Fitting a nanobody to a lipocalin-like protein from Prevotellaceae

A phenylalanine in a short helical turn is the landmark of this site on a lipocalin-like protein from Prevotellaceae. An isoleucine precedes it, and nearby strands and a tyrosine-bearing loop complete the surface. The structures and rankings here all come from computation, and no affinity has been measured.

The target sequence is: MNTKNILFIILSAFLPFFASAQTNKPFQGTIYNAEYQVYIQMDFYEKDIEVPEQEIFGSLPGYLGAQRDTRKWLITDISLTKPTSAHLSIINDYGSEDLTATLTQNDDGTYTFTQQEGSTIKIVVDRKWVKLPKKLIFVMKTIP

The starting nanobody is: EVQLVESGGGLVQAGGSLRLSCVASGITIGGHGMAWYRQPPGNERDWVATIIGGFISYADSVKGRFTVSRDNAKNTLYLQMNSLEPEDTATYYCWDKRSSIWGQGTLVTVSS

A model of the two together, with the target as the first chain:
Amino acid sequence: MNTKNILFIILSAFLPFFASAQTNKPFQGTIYNAEYQVYIQMDFYEKDIEVPEQEIFGSLPGYLGAQRDTRKWLITDISLTKPTSAHLSIINDYGSEDLTATLTQNDDGTYTFTQQEGSTIKIVVDRKWVKLPKKLIFVMKTIP
Amino acid sequence: EVQLVESGGGLVQAGGSLRLSCVASGITIGGHGMAWYRQPPGNERDWVATIIGGFISYADSVKGRFTVSRDNAKNTLYLQMNSLEPEDTATYYCWDKRSSIWGQGTLVTVSS
Repeated sequence: MNTKNILFIILSAFLPFFASAQTNKPFQGTIYNAEYQVYIQMDFYEKDIEVPEQEIFGSLPGYLGAQRDTRKWLITDISLTKPTSAHLSIINDYGSEDLTATLTQNDDGTYTFTQQEGSTIKIVVDRKWVKLPKKLIFVMKTIP
Repeated sequence: EVQLVESGGGLVQAGGSLRLSCVASGITIGGHGMAWYRQPPGNERDWVATIIGGFISYADSVKGRFTVSRDNAKNTLYLQMNSLEPEDTATYYCWDKRSSIWGQGTLVTVSS
């Protein structure tokens, strides 16, 4: 279960500028939106993300999940339109709804997720369906 | 009631081929997730392949040798297995995510 430990290994920050070699892979890691408590776990390069406890989905570019909802929205295909922008194909883990979206890393390091054609992503909060807004801002999850 | 019935298993020599079928009743396949699993003798069930909507995924051990397809008119999911190896010996199950129902399984034995 806890195989996805998001605990960053804190080493010396002696060389922060070229230690940002990870920043040339903006679509590798976990990004988080606090307002809706949703996250995206992704690696658009290795495409080796597995949904926890649901191995039947195999290896994916990523998925969107919620902290209080076990349902997942699968990122099944991606296309990098720029080094900092990707077009996504998404289907819910039930298979009943799909959509396209874009994900762009902004100059300030935040991410803009924009739903495009198809269904609207929704999550369950306190037994109620809540639709995510068309455009939602995510931030890279960091160690406190 | 949802039922899944697998068939097409049997004894085959290494290098051979088999096609498994999983006929669903009580639910219309398509649009939602279904999967093939296998349970080798004395081992746990291992995931083999998934189809969900238009997306298909395979376990690394079967990529390039196994192919999932479906026939919505017959409400049937297929697993075409080529280039079979003795390590593919197992009872094969189909599984439906919507109902969480398993089939009864069909035995595949690959002799060397």

Numbering runs sequentially along each chain, without an antibody scheme. Every substitution is in the nanobody, and each candidate is compared with the parent sequence, the best design so far. The starting design has no reliably modelled binding position.

The first candidate, p.Ile52Tyr in CDR2, ranks worse. It exchanges a branched aliphatic side chain for a larger phenolic ring, but neither version docks convincingly, so contacts cannot explain the decline.

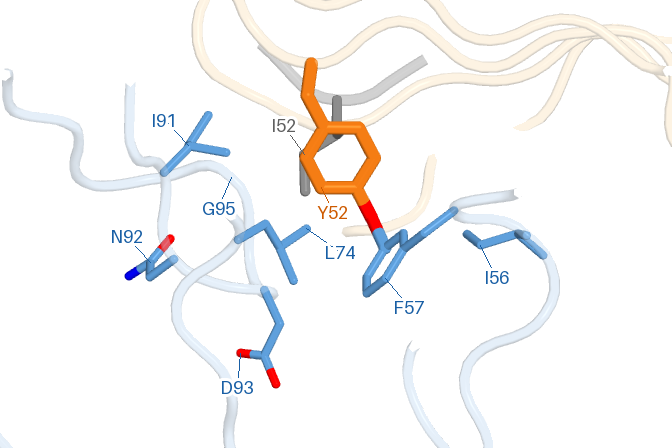
The p.Ile52Tyr substitution with target Phe57, Ile91 and Asp93, the old side chain in gray, the new one in orange and the target in blue. Each close-up shows one of several predicted models, with close polar atoms joined by dashes; some don't hold up in repeat predictions, and the text doesn't count them.

Combining CDR1 and CDR2 changes, p.Gly31Leu + p.Ile52Phe also ranks worse. Both add hydrophobic bulk, yet the placement stays uncertain, and their effects cannot be separated.

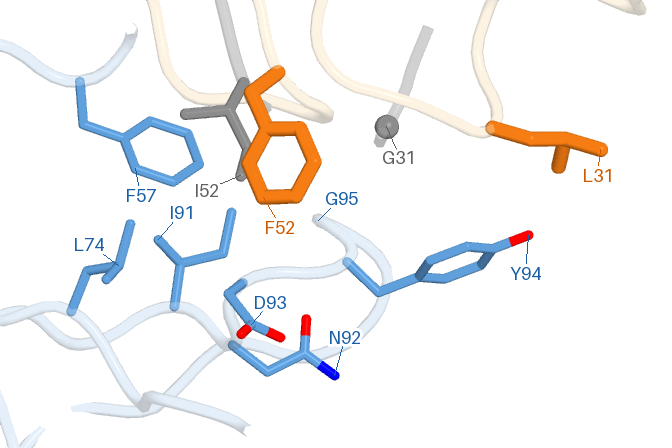
The p.Gly31Leu + p.Ile52Phe pair with target Phe57, Ile91 and Tyr94.

In CDR1, p.Gly31Phe is predicted to be helpful. The nanobody now takes a defined position, with the new ring against target Tyr94, Gly95 and Ser96. Glycine leaves a loop's backbone exposed, so target Gly95 plausibly offers a flat ring somewhere to lie. This becomes the parent sequence.

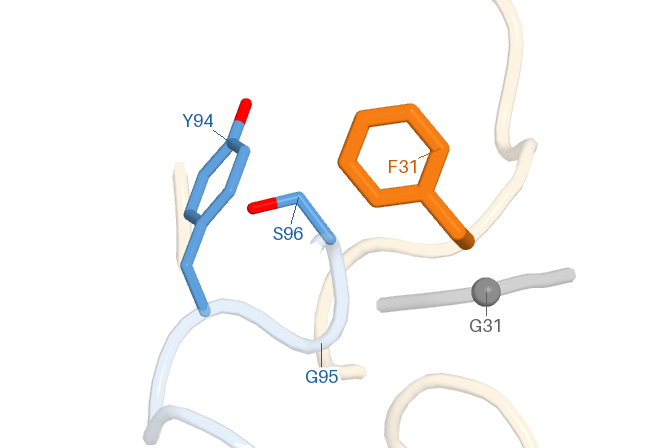
The p.Gly31Phe substitution beside target Tyr94, Gly95 and Ser96.

With p.Phe55Leu in CDR2, the nanobody is far less likely to bind, by the model. Its Phe55 rests on target Leu60 and Thr76, whereas the leucine variant has no dependable placement. Leucine is still hydrophobic, but may cover this patch less fully.

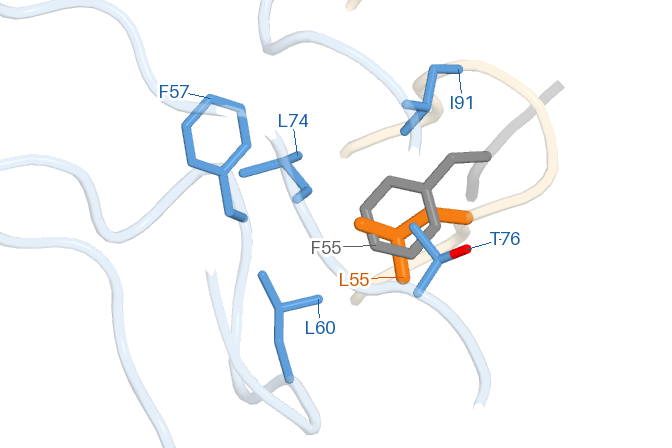
The p.Phe55Leu substitution with target Phe57, Leu60 and Thr76.

Nearby in CDR2, p.Gly53Trp ranks much worse. The glycine only grazes target Ile91 and Gly95, and tryptophan leaves the docking unresolved. A light contact need not mean spare room: the indole may not fit, or the loop may need glycine's flexibility.

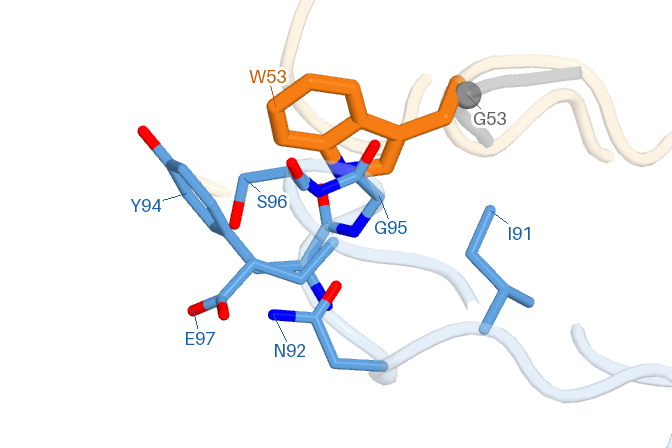
The p.Gly53Trp variant laid onto the earlier design's pose, with target Ile91, Tyr94 and Gly95.

The CDR1 substitution p.Gly33Trp is expected to reduce affinity sharply. The parent's glycine just brushes target Tyr94, and with tryptophan no credible complex forms. Crowding is again a reasonable guess.

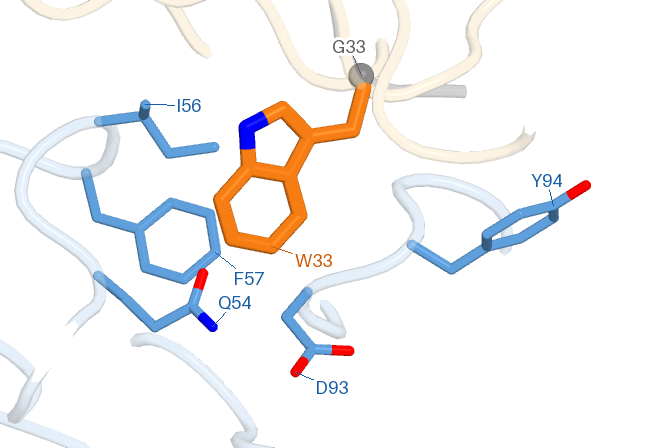
The p.Gly33Trp variant laid onto the earlier design's pose, with target Ile56, Phe57 and Tyr94.

Also in CDR1, p.Phe31Leu ranks far worse. The ring's packing on target Tyr94, Gly95 and Ser96 goes, along with the defined docking. In this parent, hydrophobicity alone seems insufficient, perhaps because a branched side chain lies less well along the loop.

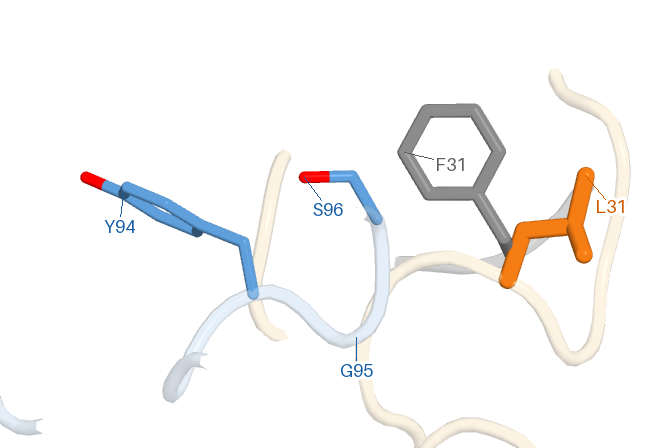
The p.Phe31Leu substitution beside target Tyr94, Gly95 and Ser96.

In CDR2, p.Ile52Gln is predicted to be very harmful. The isoleucine nestles against target Asp93, Tyr94 and Gly95, while the glutamine variant cannot be placed with confidence. Although that loop has polar groups, burying an amide there probably costs more than it returns.

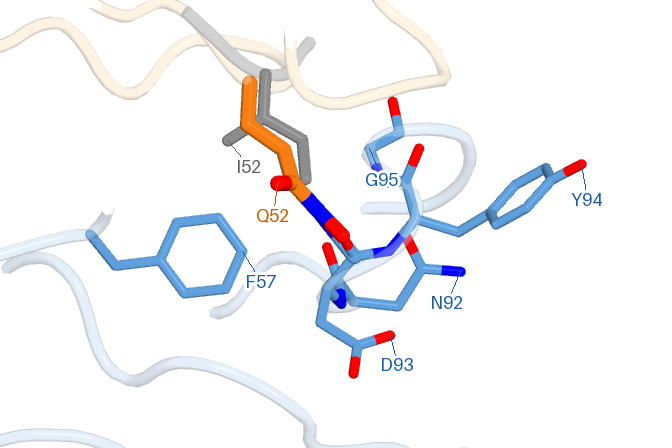
The p.Ile52Gln substitution with target Asp93, Tyr94 and Gly95.

The CDR1 pair p.Phe31Tyr + p.His32Glu ranks worse. In the parent, both residues lean on target Tyr94, with the phenylalanine extending to Gly95 and Ser96; afterwards the placement is uncertain. Glutamate may be unwelcome near the target's acidic residues, but the added hydroxyl could also contribute.

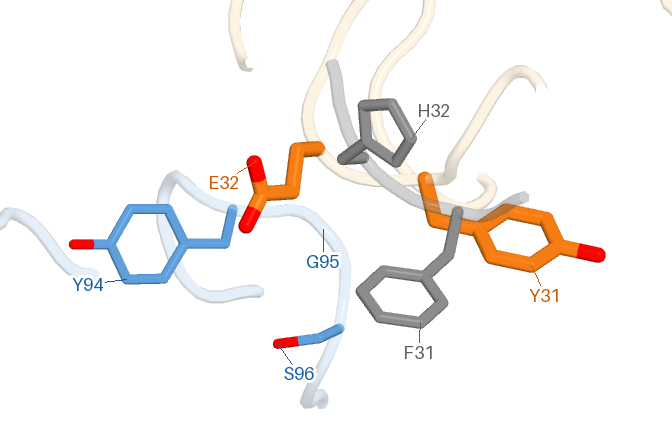
The p.Phe31Tyr + p.His32Glu pair beside target Tyr94, Gly95 and Ser96.

In CDR2, p.Ser57Asn is expected to enhance affinity. The serine hydrogen-bonds to the backbone of target Phe57; asparagine keeps that bond and also reaches the backbone of Ser59, as suits a longer group that both donates and accepts. Elsewhere, nanobody Ala35 now packs against target Ile56, and Trp47 bonds to that residue's backbone. The substitution is carried forward.

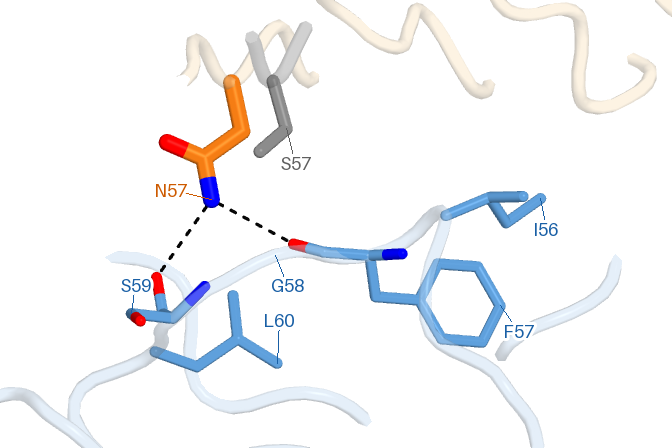
The p.Ser57Asn substitution with target Phe57, Gly58 and Ser59.

Spanning CDR1 and CDR2, p.Phe31Tyr + p.Thr50Pro ranks far better. Tyrosine touches target Tyr94 and Gly95 only lightly, where phenylalanine packed firmly. Proline gives up threonine's packing and backbone hydrogen bond at target Ile56 and sits on Phe57 instead. The surroundings rearrange: nanobody Trp47 and Lys97 leave target Ile56, Tyr37 bonds to its backbone, Trp102 packs against it, and Lys97 bonds to target Gln54. Proline against an aromatic ring is a favorable pairing, but neither substitution is made alone, so the gain belongs to the pair. Both enter the parent sequence.

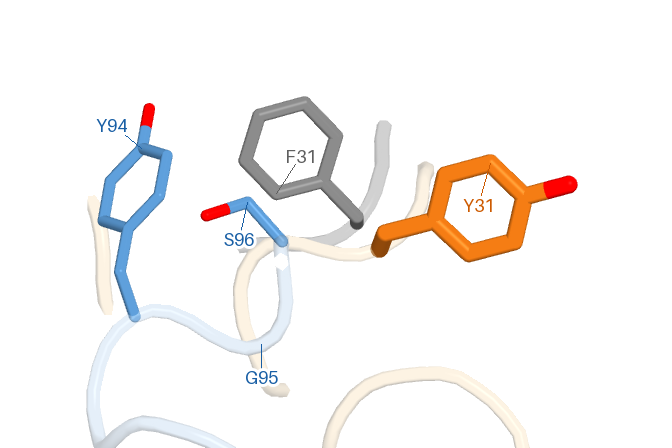
The p.Phe31Tyr substitution beside target Tyr94, Gly95 and Ser96.

On this parent, p.Phe55Leu in CDR2 ranks worse. Leucine keeps the contacts with target Leu60 and Thr76 and adds Phe57, but the interface shifts. Nanobody Tyr37 loses its hold on target Ile56, and Trp47 leaves Gly58. New hydrogen bonds, from nanobody Gly33 to the target's Tyr94 backbone and from Asn57 to its Ile56 backbone, apparently do not compensate.

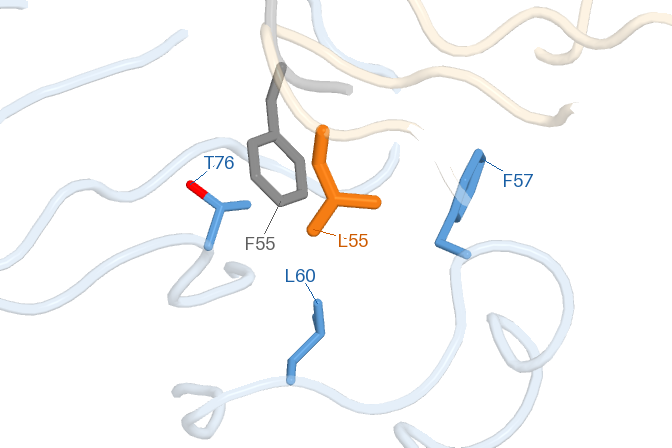
The p.Phe55Leu substitution with target Phe57, Leu60 and Thr76.

Within CDR2, p.Pro50Ile + p.Phe55Leu is much less likely to bind, by the model. Isoleucine touches target Ile56 as well as Phe57, while leucine meets Phe57 and Leu60 but misses Thr76. Nanobody Tyr37 again loses target Ile56. The drop exceeds that for leucine alone, suggesting that isoleucine adds a cost.

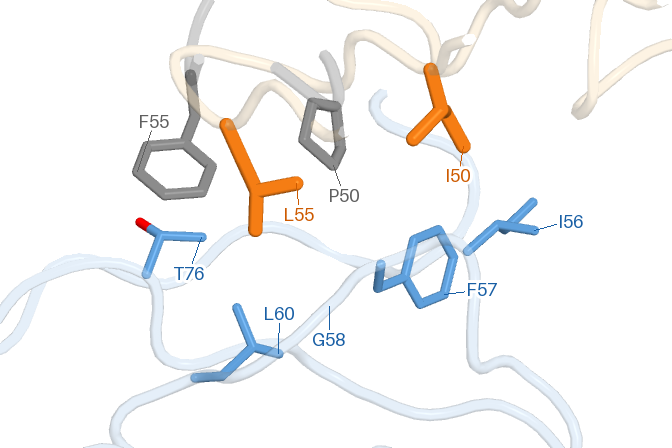
The p.Pro50Ile + p.Phe55Leu pair with target Ile56, Phe57, Leu60 and Thr76.

In CDR1, p.Tyr31Arg is predicted to be harmless, ranking about level with the parent. In place of tyrosine's light touch, arginine hydrogen-bonds to the backbone of target Gly95 and forms a salt bridge with Asp98. These bonds may only repay the cost of desolvating and ordering a long charged side chain. The parent keeps its tyrosine.

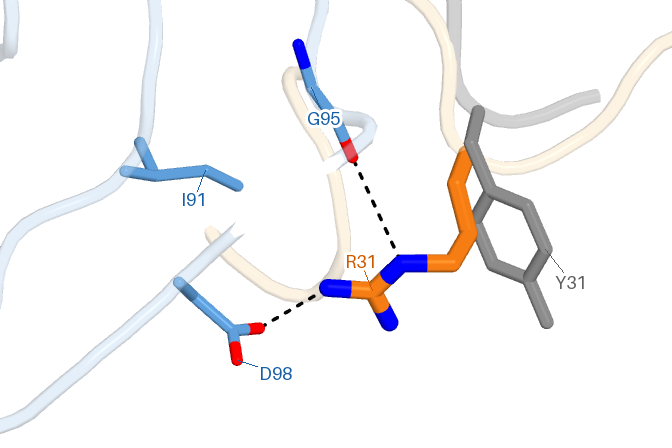
The p.Tyr31Arg substitution with target Ile91, Gly95 and Asp98.

By itself, p.Pro50Ile in CDR2 ranks far worse. Proline's contact with target Phe57 gives way to an unresolved complex. This supports a role for the compact, rigid ring, which a bulkier branched side chain seems unable to fill.

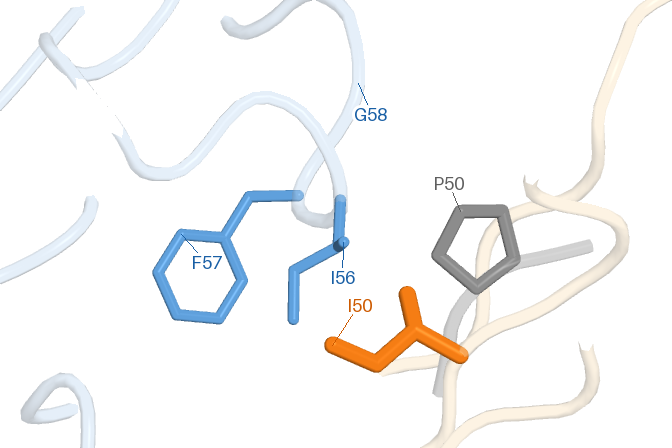
The p.Pro50Ile substitution with target Ile56, Phe57 and Gly58.

Also in CDR2, p.Ile52Lys is expected to reduce affinity greatly. The isoleucine now lies among target Phe57, Ile91, Asp93, Tyr94 and Gly95, and the lysine variant finds no trustworthy position. Despite the nearby aspartate, this recess probably prefers a compact nonpolar group, consistent with the results for glutamine and the aromatics.

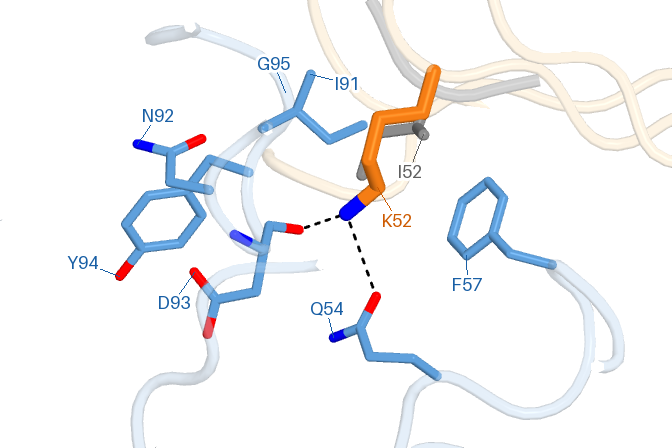
The p.Ile52Lys substitution with target Phe57, Ile91, Asp93 and Tyr94.

The best design is p.Gly31Tyr + p.Thr50Pro + p.Ser57Asn relative to the start. It ranks far better than the starting nanobody, and its interface is confidently predicted.

Its sequence is: EVQLVESGGGLVQAGGSLRLSCVASGITIGYHGMAWYRQPPGNERDWVAPIIGGFINYADSVKGRFTVSRDNAKNTLYLQMNSLEPEDTATYYCWDKRSSIWGQGTLVTVSS

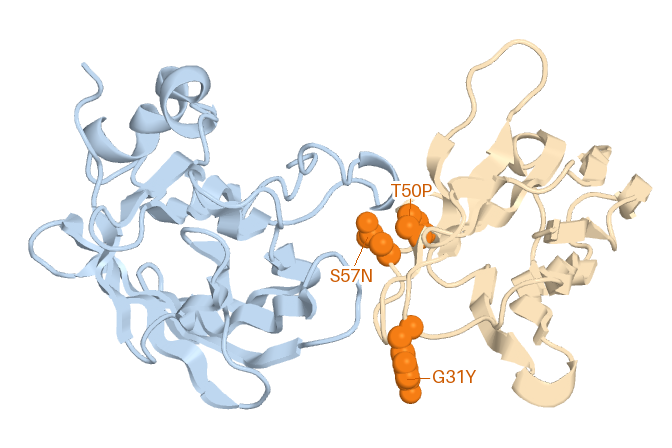
The whole final complex, with the target in pale blue, the nanobody in pale orange and the side chains that differ from the start as orange spheres.

The predictions favor a binder that surrounds target Ile56 and Phe57 with nonpolar surface and satisfies the neighboring backbone. Nanobody Pro50 and Ile52 meet Phe57, framework Tyr37 and Trp102 cover Ile56, and CDR3 Trp95 touches both. Framework Trp47 lies on target Gly58 and Ser59. Hydrogen bonds run from nanobody Tyr37 and Asn57 to the target backbone, and from CDR3 Lys97 and Arg98 to target Gln54 and Tyr94, respectively. Of these, only positions 50, 52 and 57 are probed by substitution.

On the nanobody, the model prefers proline at 50, isoleucine at 52, an aromatic ring at 55 over target Leu60 and Thr76, and an amide at 57. Position 31 benefits from phenylalanine early on, and accepts tyrosine or arginine in the later interface. The changes it disfavors are tryptophan in place of Gly33 or Gly53, leucine at 31 or 55, isoleucine at 50, and polar, charged or aromatic replacements for Ile52.